Designing a nanobody against ribosomal protein bL21

A surface that mixes acidic and nonpolar side chains poses a chemical problem: a binder must cover the nonpolar groups without stripping water from a carboxylate and leaving it unpartnered. The site considered here, made of strands and loops on large ribosomal subunit protein bL21 from Gammaproteobacteria, was such a surface. Everything said here about structures and binding came from computational prediction, and none of it was measured.

The target sequence: MFAVFESGGKQHRVCEGDVVQLERLPADPGDEVVFDRVSLIASGDDVQVGTPYLDGGAVTGEVVEQGRARKIRVIKFKRRKNYMRTKGHRQHFTTVRITGISAA

The starting nanobody, of 120 residues: QVKLQQSGGGLVQPGGSLRLSCAASESFDRRTMMGWYRQAPGNQRELVATIYGEHLTNYADSVKGRFTISRDNAKNTVYLQMNNLEPGDTAVYYCNLKKFITPVLYTNYWGQGTQVTVSS

Structure prediction before any mutation:
Amino acid sequence: MFAVFESGGKQHRVCEGDVVQLERLPADPGDEVVFDRVSLIASGDDVQVGTPYLDGGAVTGEVVEQGRARKIRVIKFKRRKNYMRTKGHRQHFTTVRITGISAA
Amino acid sequence: QVKLQQSGGGLVQPGGSLRLSCAASESFDRRTMMGWYRQAPGNQRELVATIYGEHLTNYADSVKGRFTISRDNAKNTVYLQMNNLEPGDTAVYYCNLKKFITPVLYTNYWGQGTQVTVSS
Repeated sequence: MFAVFESGGKQHRVCEGDVVQLERLPADPGDEVVFDRVSLIASGDDVQVGTPYLDGGAVTGEVVEQGRARKIRVIKFKRRKNYMRTKGHRQHFTTVRITGISAA
Repeated sequence: QVKLQQSGGGLVQPGGSLRLSCAASESFDRRTMMGWYRQAPGNQRELVATIYGEHLTNYADSVKGRFTISRDNAKNTVYLQMNNLEPGDTAVYYCNLKKFITPVLYTNYWGQGTQVTVSS
């Protein structure tokens, strides 16, 4: 059985037990989370498709960690006076273990 | 406001069993998560078990295979069946109810706590 759910404007295909990195969620390690924007659930030959989401569909998870991607150095040169800017942007992510999938 | 009334608990010998109950003042819906947490002296409160909807259960590794969470929607009650109890299970057990609004935003309610003591 797998599900497709939306988090952070992205879709994620998961099975129970998967560990996935998601766009940052404001939650602490150990917290339970519940995703209700489930667009598809497939179990063997049985496929349920939402329009756009399955009514009563849910994917449950537990937060494993809050993390940050490594800093990426980007050197940019522009036509105006020698402007060098290191873009020290770190993407926050939330790692979640999928604990369950339910159609309703 | 949801009110949670806990019952059960007490003193038990190692290897024994207890059943905790927690009755809620209003009906569960499909966005309700019920759970049990515990806190031993000097420790942080830790998750024991949760149930979301009718069947989605999650257990702490330390209790898997020994504890079972269940719900009775007609009675608005959640149970924790605790088997093969060990001295390390000694703690105050708290019932918890979460009503999810977003994946991470919820209203949060706690029961009064029930002492479980496993004497060696």

Residues were numbered sequentially along each chain, with no antibody numbering scheme. The binder met the target through its three variable loops, CDR1, CDR2 and CDR3. Each mutant was built on and compared with the reference, the best design up to that point. Substituted residues always belonged to the binder.

Lysine in place of Met33, in CDR1, was predicted to be strongly deleterious. The methionine had packed against target Glu32, and the mutant could not be placed on the target with confidence. A nearby acid might seem to invite lysine, but the position may have needed nonpolar packing of a particular shape.

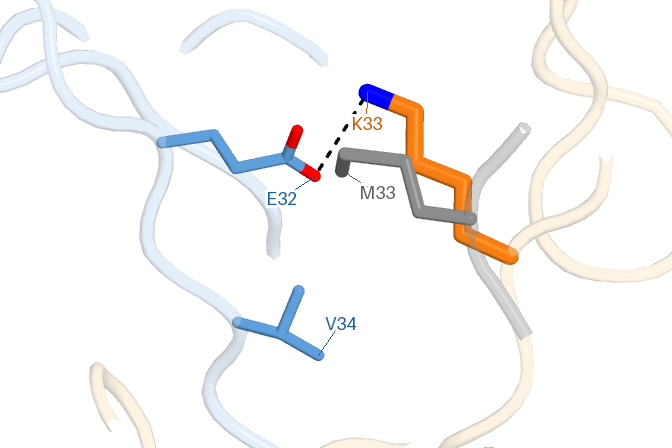
Lysine in place of Met33 near target Glu32 and Val34, with the old side chain gray, the new one orange and target residues blue. In every panel, a dashed line is a polar contact in that particular model; the text goes by what most predictions agree on, which may be fewer bonds.

With aspartate in place of Thr107, in CDR3, the predicted effect was neutral. Neither side chain made a lasting contact with the target, which probably explained why an added negative charge was tolerated. The reference was kept.

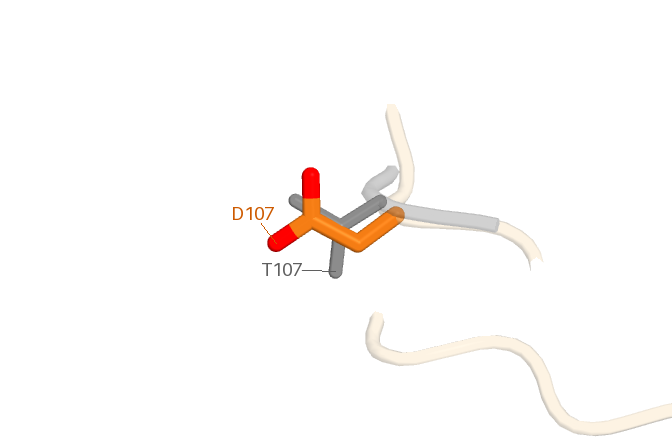
Aspartate in place of Thr107, with no target residue close enough to be drawn.

Tryptophan in place of Asn58, in CDR2, gave a mutant predicted to bind far more weakly. The asparagine had hydrogen-bonded to target Glu32 and rested against target Thr99. No reliable binding arrangement emerged with tryptophan, whose large ring may not have fitted where a small amide had.

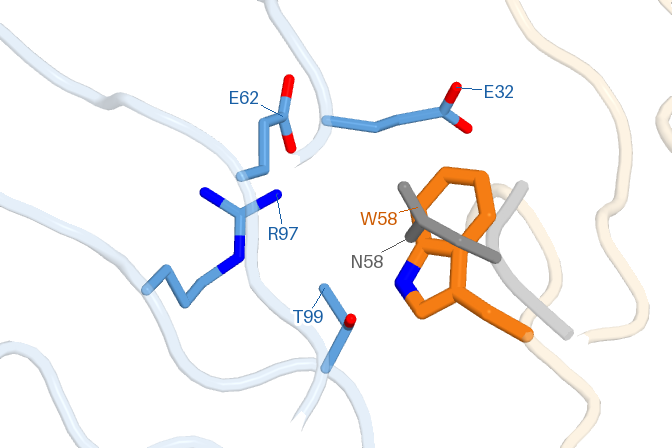
Tryptophan in place of Asn58, with target Glu32, Glu62, Arg97 and Thr99.

Tyrosine in place of Leu56, together with leucine in place of Asn58, was predicted to be highly deleterious. Leu56, also in CDR2, had lain across target Thr60, Gly100, Ile101 and Ser102, and the mutant's placement was uncertain. Tyrosine might have crowded that patch, and leucine could not hydrogen-bond to target Glu32, but the two effects could not be separated.

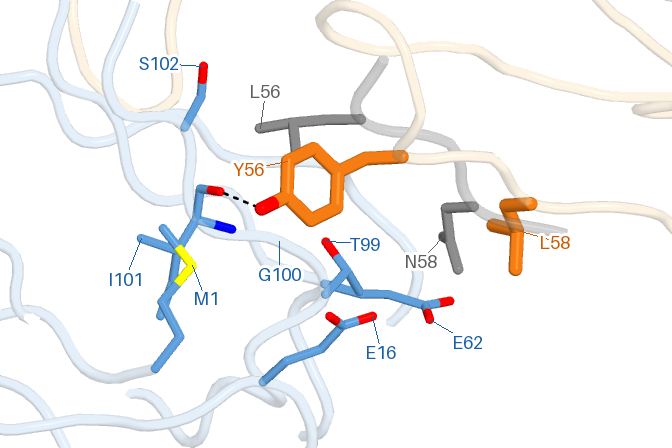
Tyrosine in place of Leu56 and leucine in place of Asn58, with target residues including Thr99, Gly100, Ile101 and Ser102.

A mutant with lysine in place of Leu56 and arginine in place of Asn58 was predicted to bind much more weakly. No dependable complex was found to replace the leucine's packing and the asparagine's hydrogen bond. Positive charge evidently did not suffice on this acidic surface, perhaps because long, strongly hydrated side chains fitted poorly here.

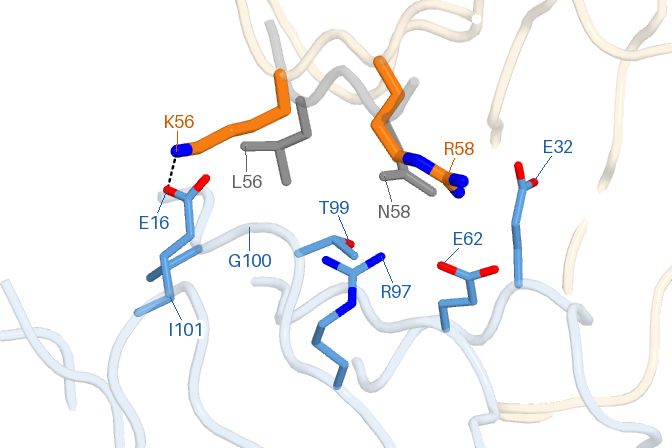
Lysine in place of Leu56 and arginine in place of Asn58, with target residues including Glu32, Glu62, Thr99 and Ile101.

In CDR3, proline in place of Thr102 and serine in place of Val104 were together predicted to be deleterious. The threonine had only grazed target Val34, whereas the valine had packed against target Leu25, Pro26 and Val33. Neither replacement kept a steady contact. The binder shifted, and although it made new contacts elsewhere, its Pro103 lost both a backbone hydrogen bond to target Val34 and its packing on target Phe35. Either substitution could have unseated the loop.

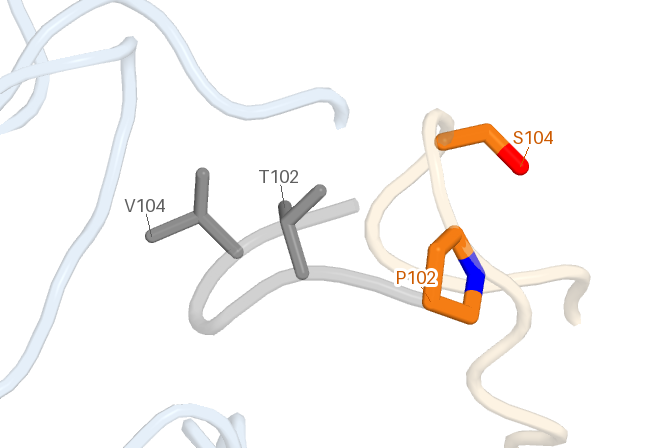
Serine in place of Val104 and proline in place of Thr102, with the old binder laid onto the new pose and no target residue close enough to be drawn.

Valine in place of Pro103 was predicted to be neutral. It preserved the backbone hydrogen bond to target Val34 and the contact with target Phe35, and also reached target Leu25 and Val33. Meanwhile binder Val104 lost target Val33, and binder Leu56 lost target Thr60. Packing seemed to have been redistributed without net gain, and the proline stayed.

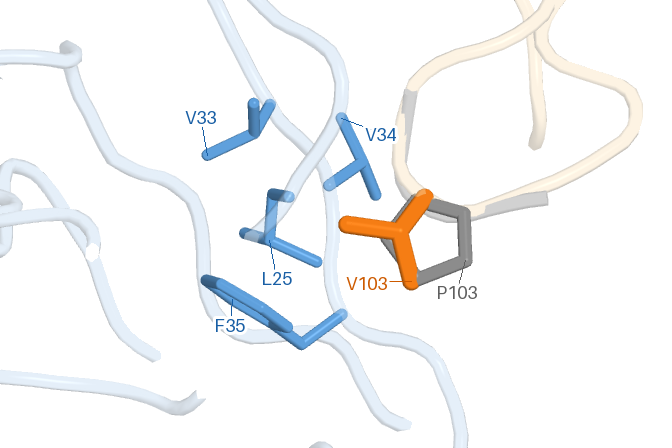
Valine in place of Pro103, with target Leu25, Val33, Val34 and Phe35.

Further along CDR3, tyrosine in place of Leu105 with lysine in place of Tyr106 was predicted to be strongly beneficial. Neither original residue had touched the target consistently. The new tyrosine packed against target Asp31, while the lysine remained without a steady partner. Elsewhere, binder Thr102 settled onto target Val34 and hydrogen-bonded to target Asp36, and binder Leu56 reached target Ala58, although binder Val104 lost target Leu25 and Val33. The ring may have helped seat the loop, and the lysine's charge may have suited the acidic surface, but neither was tested alone. Both were carried forward in the new reference.

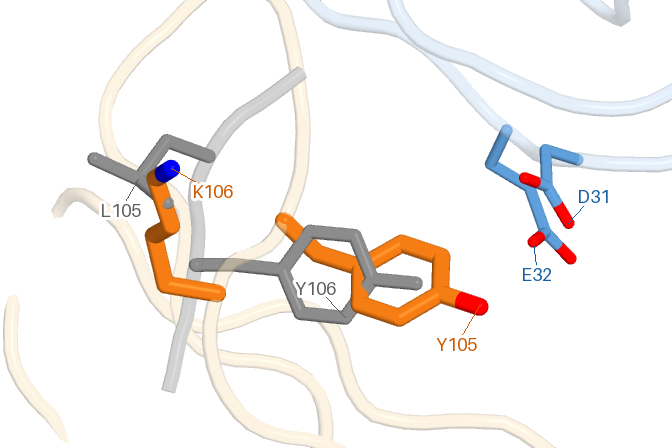
Tyrosine in place of Leu105 and lysine in place of Tyr106, with target Asp31 and Glu32.

Leucine in place of Phe100, in CDR3, led to a prediction of much weaker binding. The phenyl ring had spanned target Glu32, Val33 and Val34, and the mutant had no well-defined position on the target. Since leucine is also nonpolar, the ring's size and flat shape probably mattered.

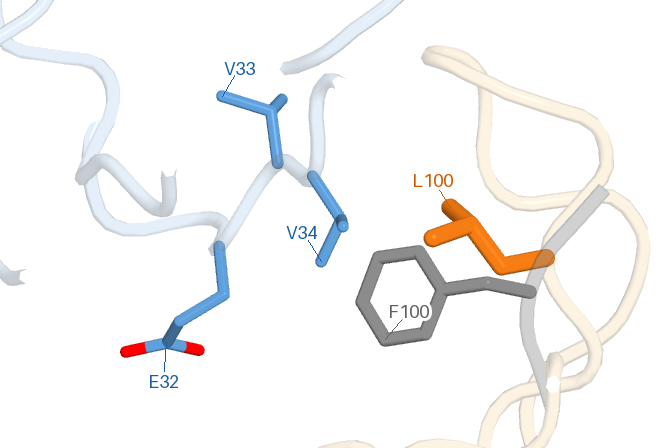
Leucine in place of Phe100, with target Glu32, Val33 and Val34.

The prediction for valine in place of Thr102 was neutral. Valine has nearly the shape of threonine but lacks its hydroxyl. It gave up the hydrogen bond to target Asp36, still packed against target Val34 and Asp36, and added target Phe35, while binder Pro103 lost target Leu25. The hydrogen bond thus appeared dispensable, though the reference kept its threonine.

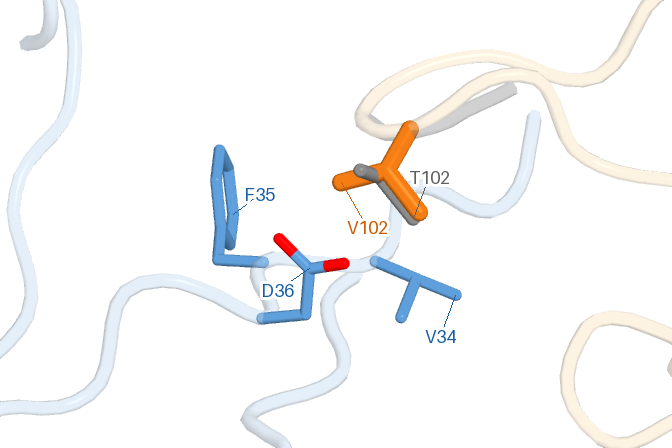
Valine in place of Thr102, with target Val34, Phe35 and Asp36.

Tryptophan in place of Tyr52, in CDR2, was predicted to be very deleterious. The larger ring kept the tyrosine's contacts with target Val34 and Ala58 and extended to target Thr60 and Ser102, but binder Thr102 came away from target Val34. The contacts did not readily explain so large a penalty, and touching more of the target was no guarantee of a better fit.

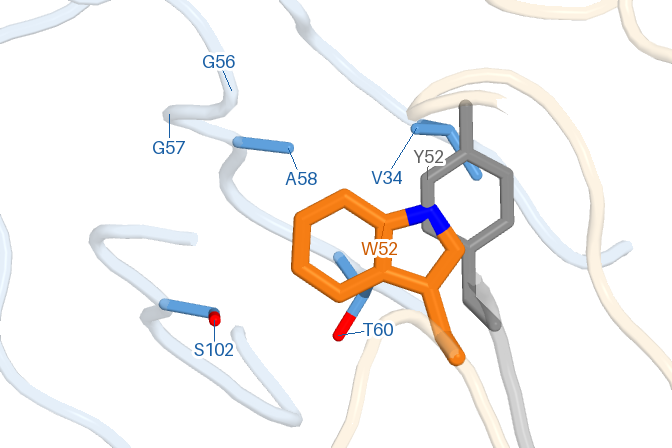
Tryptophan in place of Tyr52, with target residues including Val34, Ala58, Thr60 and Ser102.

Combining valine in place of Pro103 with leucine in place of Tyr105 gave a mutant predicted to bind far more weakly. The proline had engaged target Leu25, Val34 and Phe35, and the tyrosine target Asp31. The mutant could not be confidently positioned. Because valine at 103 had been tolerated earlier, suspicion fell on the loss of the tyrosine, although that earlier test had used a different reference.

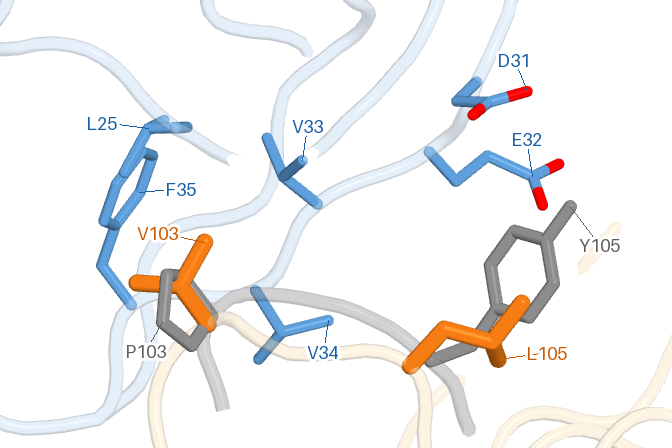
Valine in place of Pro103 and leucine in place of Tyr105, with target residues including Leu25, Asp31, Val34 and Phe35.

With proline in place of Arg31, in CDR1, the nanobody was predicted to bind more tightly. The arginine's salt bridge to target Asp36 disappeared, and the proline made no steady contact, but neighbouring binder Arg30 gained a hydrogen bond to the backbone of target Gly56. Exposed salt bridges often contribute little because water competes for both charges, and proline may have stiffened the loop in a useful shape. This mutant became the reference.

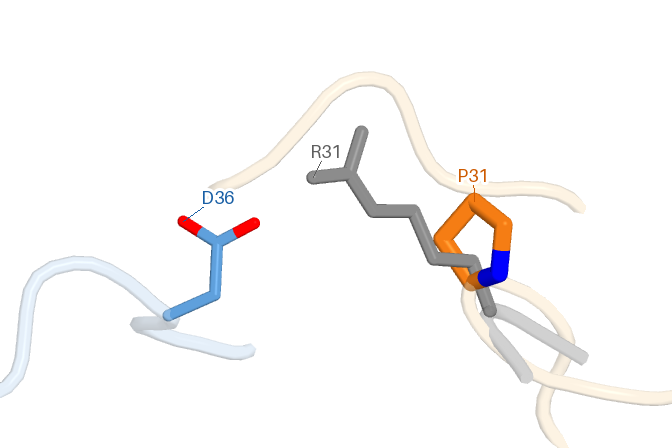
Proline in place of Arg31, with target Asp36.

Phenylalanine in place of Met33, paired with arginine in place of Phe100, was predicted to be severely deleterious. Both original residues had packed against target Glu32, with binder Phe100 also covering target Val33 and Val34. No trustworthy complex was obtained. Each position had already proved sensitive alone, so either substitution might have been responsible.

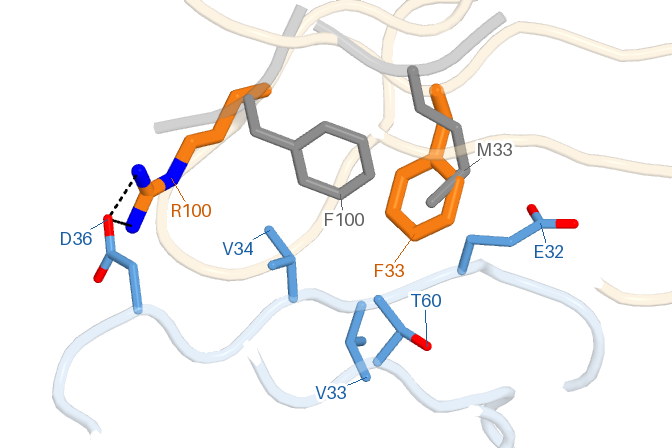
Phenylalanine in place of Met33 and arginine in place of Phe100, with target residues including Glu32, Val33 and Val34.

Much weaker binding was predicted for aspartate in place of Leu56 with arginine in place of Tyr105. The aspartate hydrogen-bonded to target Thr60 and still touched target Gly100, but abandoned target Ala58, Ile101 and Ser102. The arginine lost the tyrosine's contact with target Asp31 and formed no lasting salt bridge. Other contacts rearranged, and binder Arg30 released target Gly56. At both positions, charge seemed a poor exchange for packing.

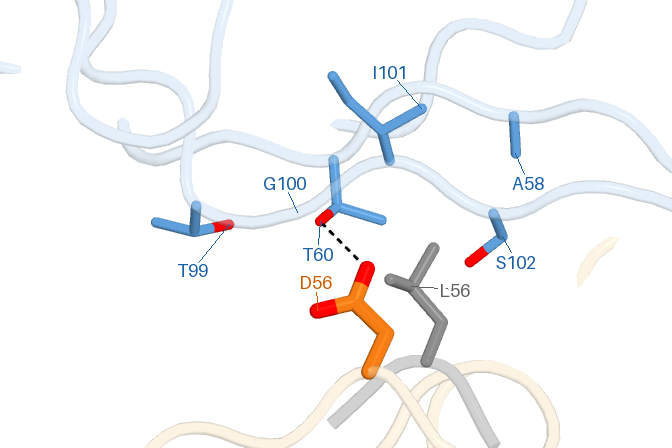
Aspartate in place of Leu56, with target Ala58, Thr60, Thr99, Gly100, Ile101 and Ser102.

Glutamine in place of Arg30, along with proline in place of Tyr105, was predicted to be strongly deleterious. The shorter glutamine did not maintain the hydrogen bond to target Gly56. The proline merely brushed target Glu32 instead of packing on target Asp31, and binder Thr102 lost target Val34. The blame could not be divided, though every mutant that removed Tyr105 had fared badly.

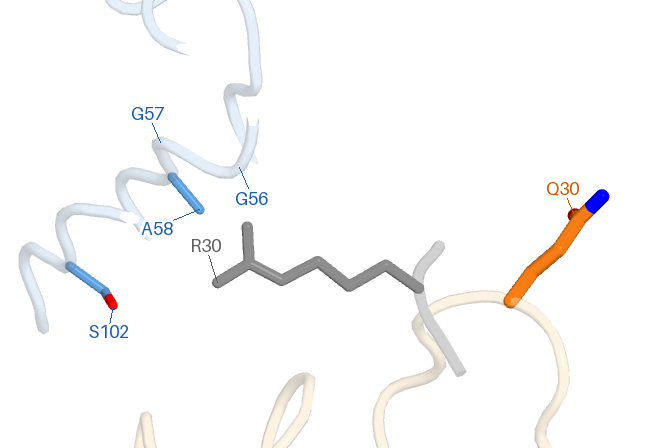
Glutamine in place of Arg30, with target Gly56, Gly57, Ala58 and Ser102.

Phenylalanine in place of Tyr52 was predicted to bind more weakly. The ring still lay against target Val34 and Ala58, but without the hydroxyl it no longer reached target Thr60, which the tyrosine touched in this reference. Taken with the tryptophan result, this suggested that the position needed tyrosine's particular length and shape.

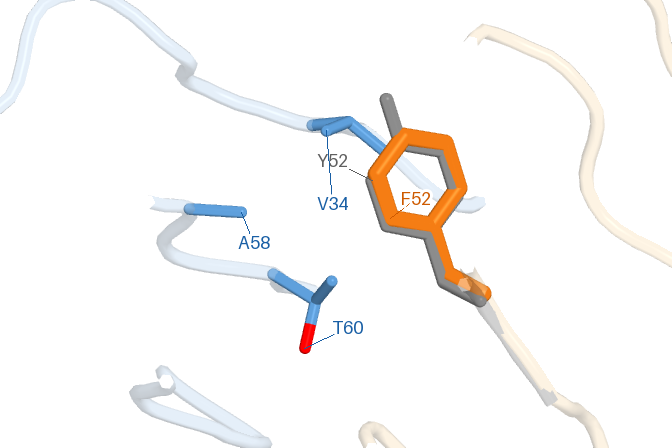
Phenylalanine in place of Tyr52, with target Val34, Ala58 and Thr60.

Glutamate in place of Thr50, in CDR2, was predicted to be highly deleterious. The threonine had made only slight contact with target Glu32, and the glutamate put a second negative charge beside it. Target Glu32 lost its packing with binder Met33 and its hydrogen bond from Tyr37 of the binder's framework. Binder Arg30 exchanged target Gly56 for a salt bridge with target Asp36. Repulsion between the carboxylates was the likely cause.

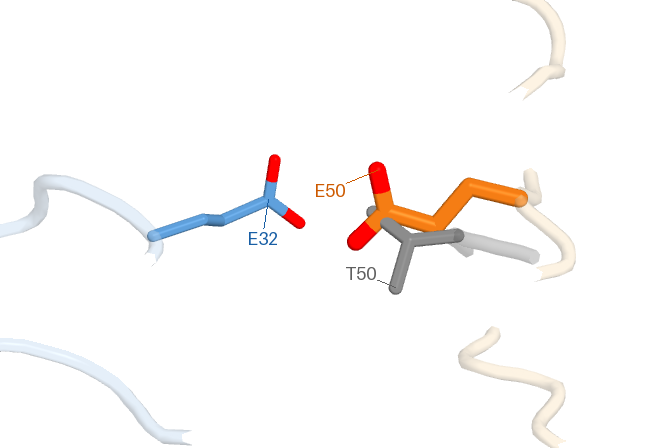
Glutamate in place of Thr50, with target Glu32.

The best design overall therefore carried proline in place of Arg31, tyrosine in place of Leu105 and lysine in place of Tyr106. It was predicted to bind far more tightly than the starting nanobody, and its interface was modelled with confidence.

Its sequence: QVKLQQSGGGLVQPGGSLRLSCAASESFDRPTMMGWYRQAPGNQRELVATIYGEHLTNYADSVKGRFTISRDNAKNTVYLQMNNLEPGDTAVYYCNLKKFITPVYKTNYWGQGTQVTVSS

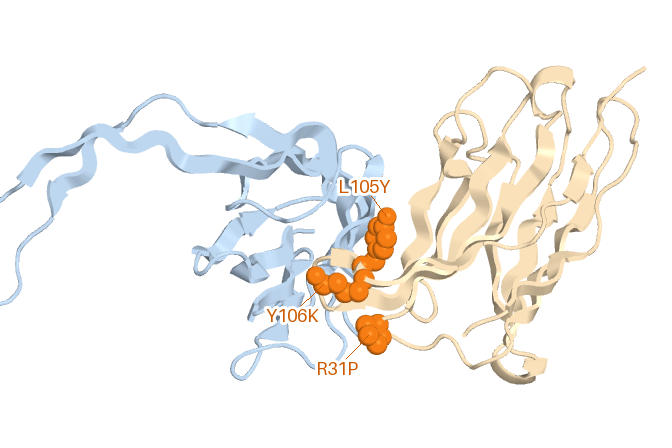
The final complex, with the target pale blue, the binder pale orange and the side chains that differ from the start as orange spheres.

The predictions favored a binder that fitted closely along the target strand from Asp31 to Asp36. In CDR3, this meant phenylalanine at 100 over target Glu32, Val33 and Val34, a small branched residue at 102, proline or valine at 103 with its backbone bonded to target Val34, and probably tyrosine at 105 against target Asp31. Binder Met33, Tyr37 and Lys98 surrounded target Glu32, supplying packing, a hydrogen bond and a salt bridge, respectively.

On the neighbouring strands, the predictions favored binder Tyr52 against target Ala58 and Thr60 and a compact asparagine at 58 beside target Thr99. Leucine at 56 also appeared suitable, though it was never changed alone. In CDR1, proline at 31 was preferred, with Arg30 reaching the target backbone. The things to avoid were an acid beside target Glu32, extra bulk at binder positions 52 and 58, and charged side chains substituted for well-packed nonpolar ones.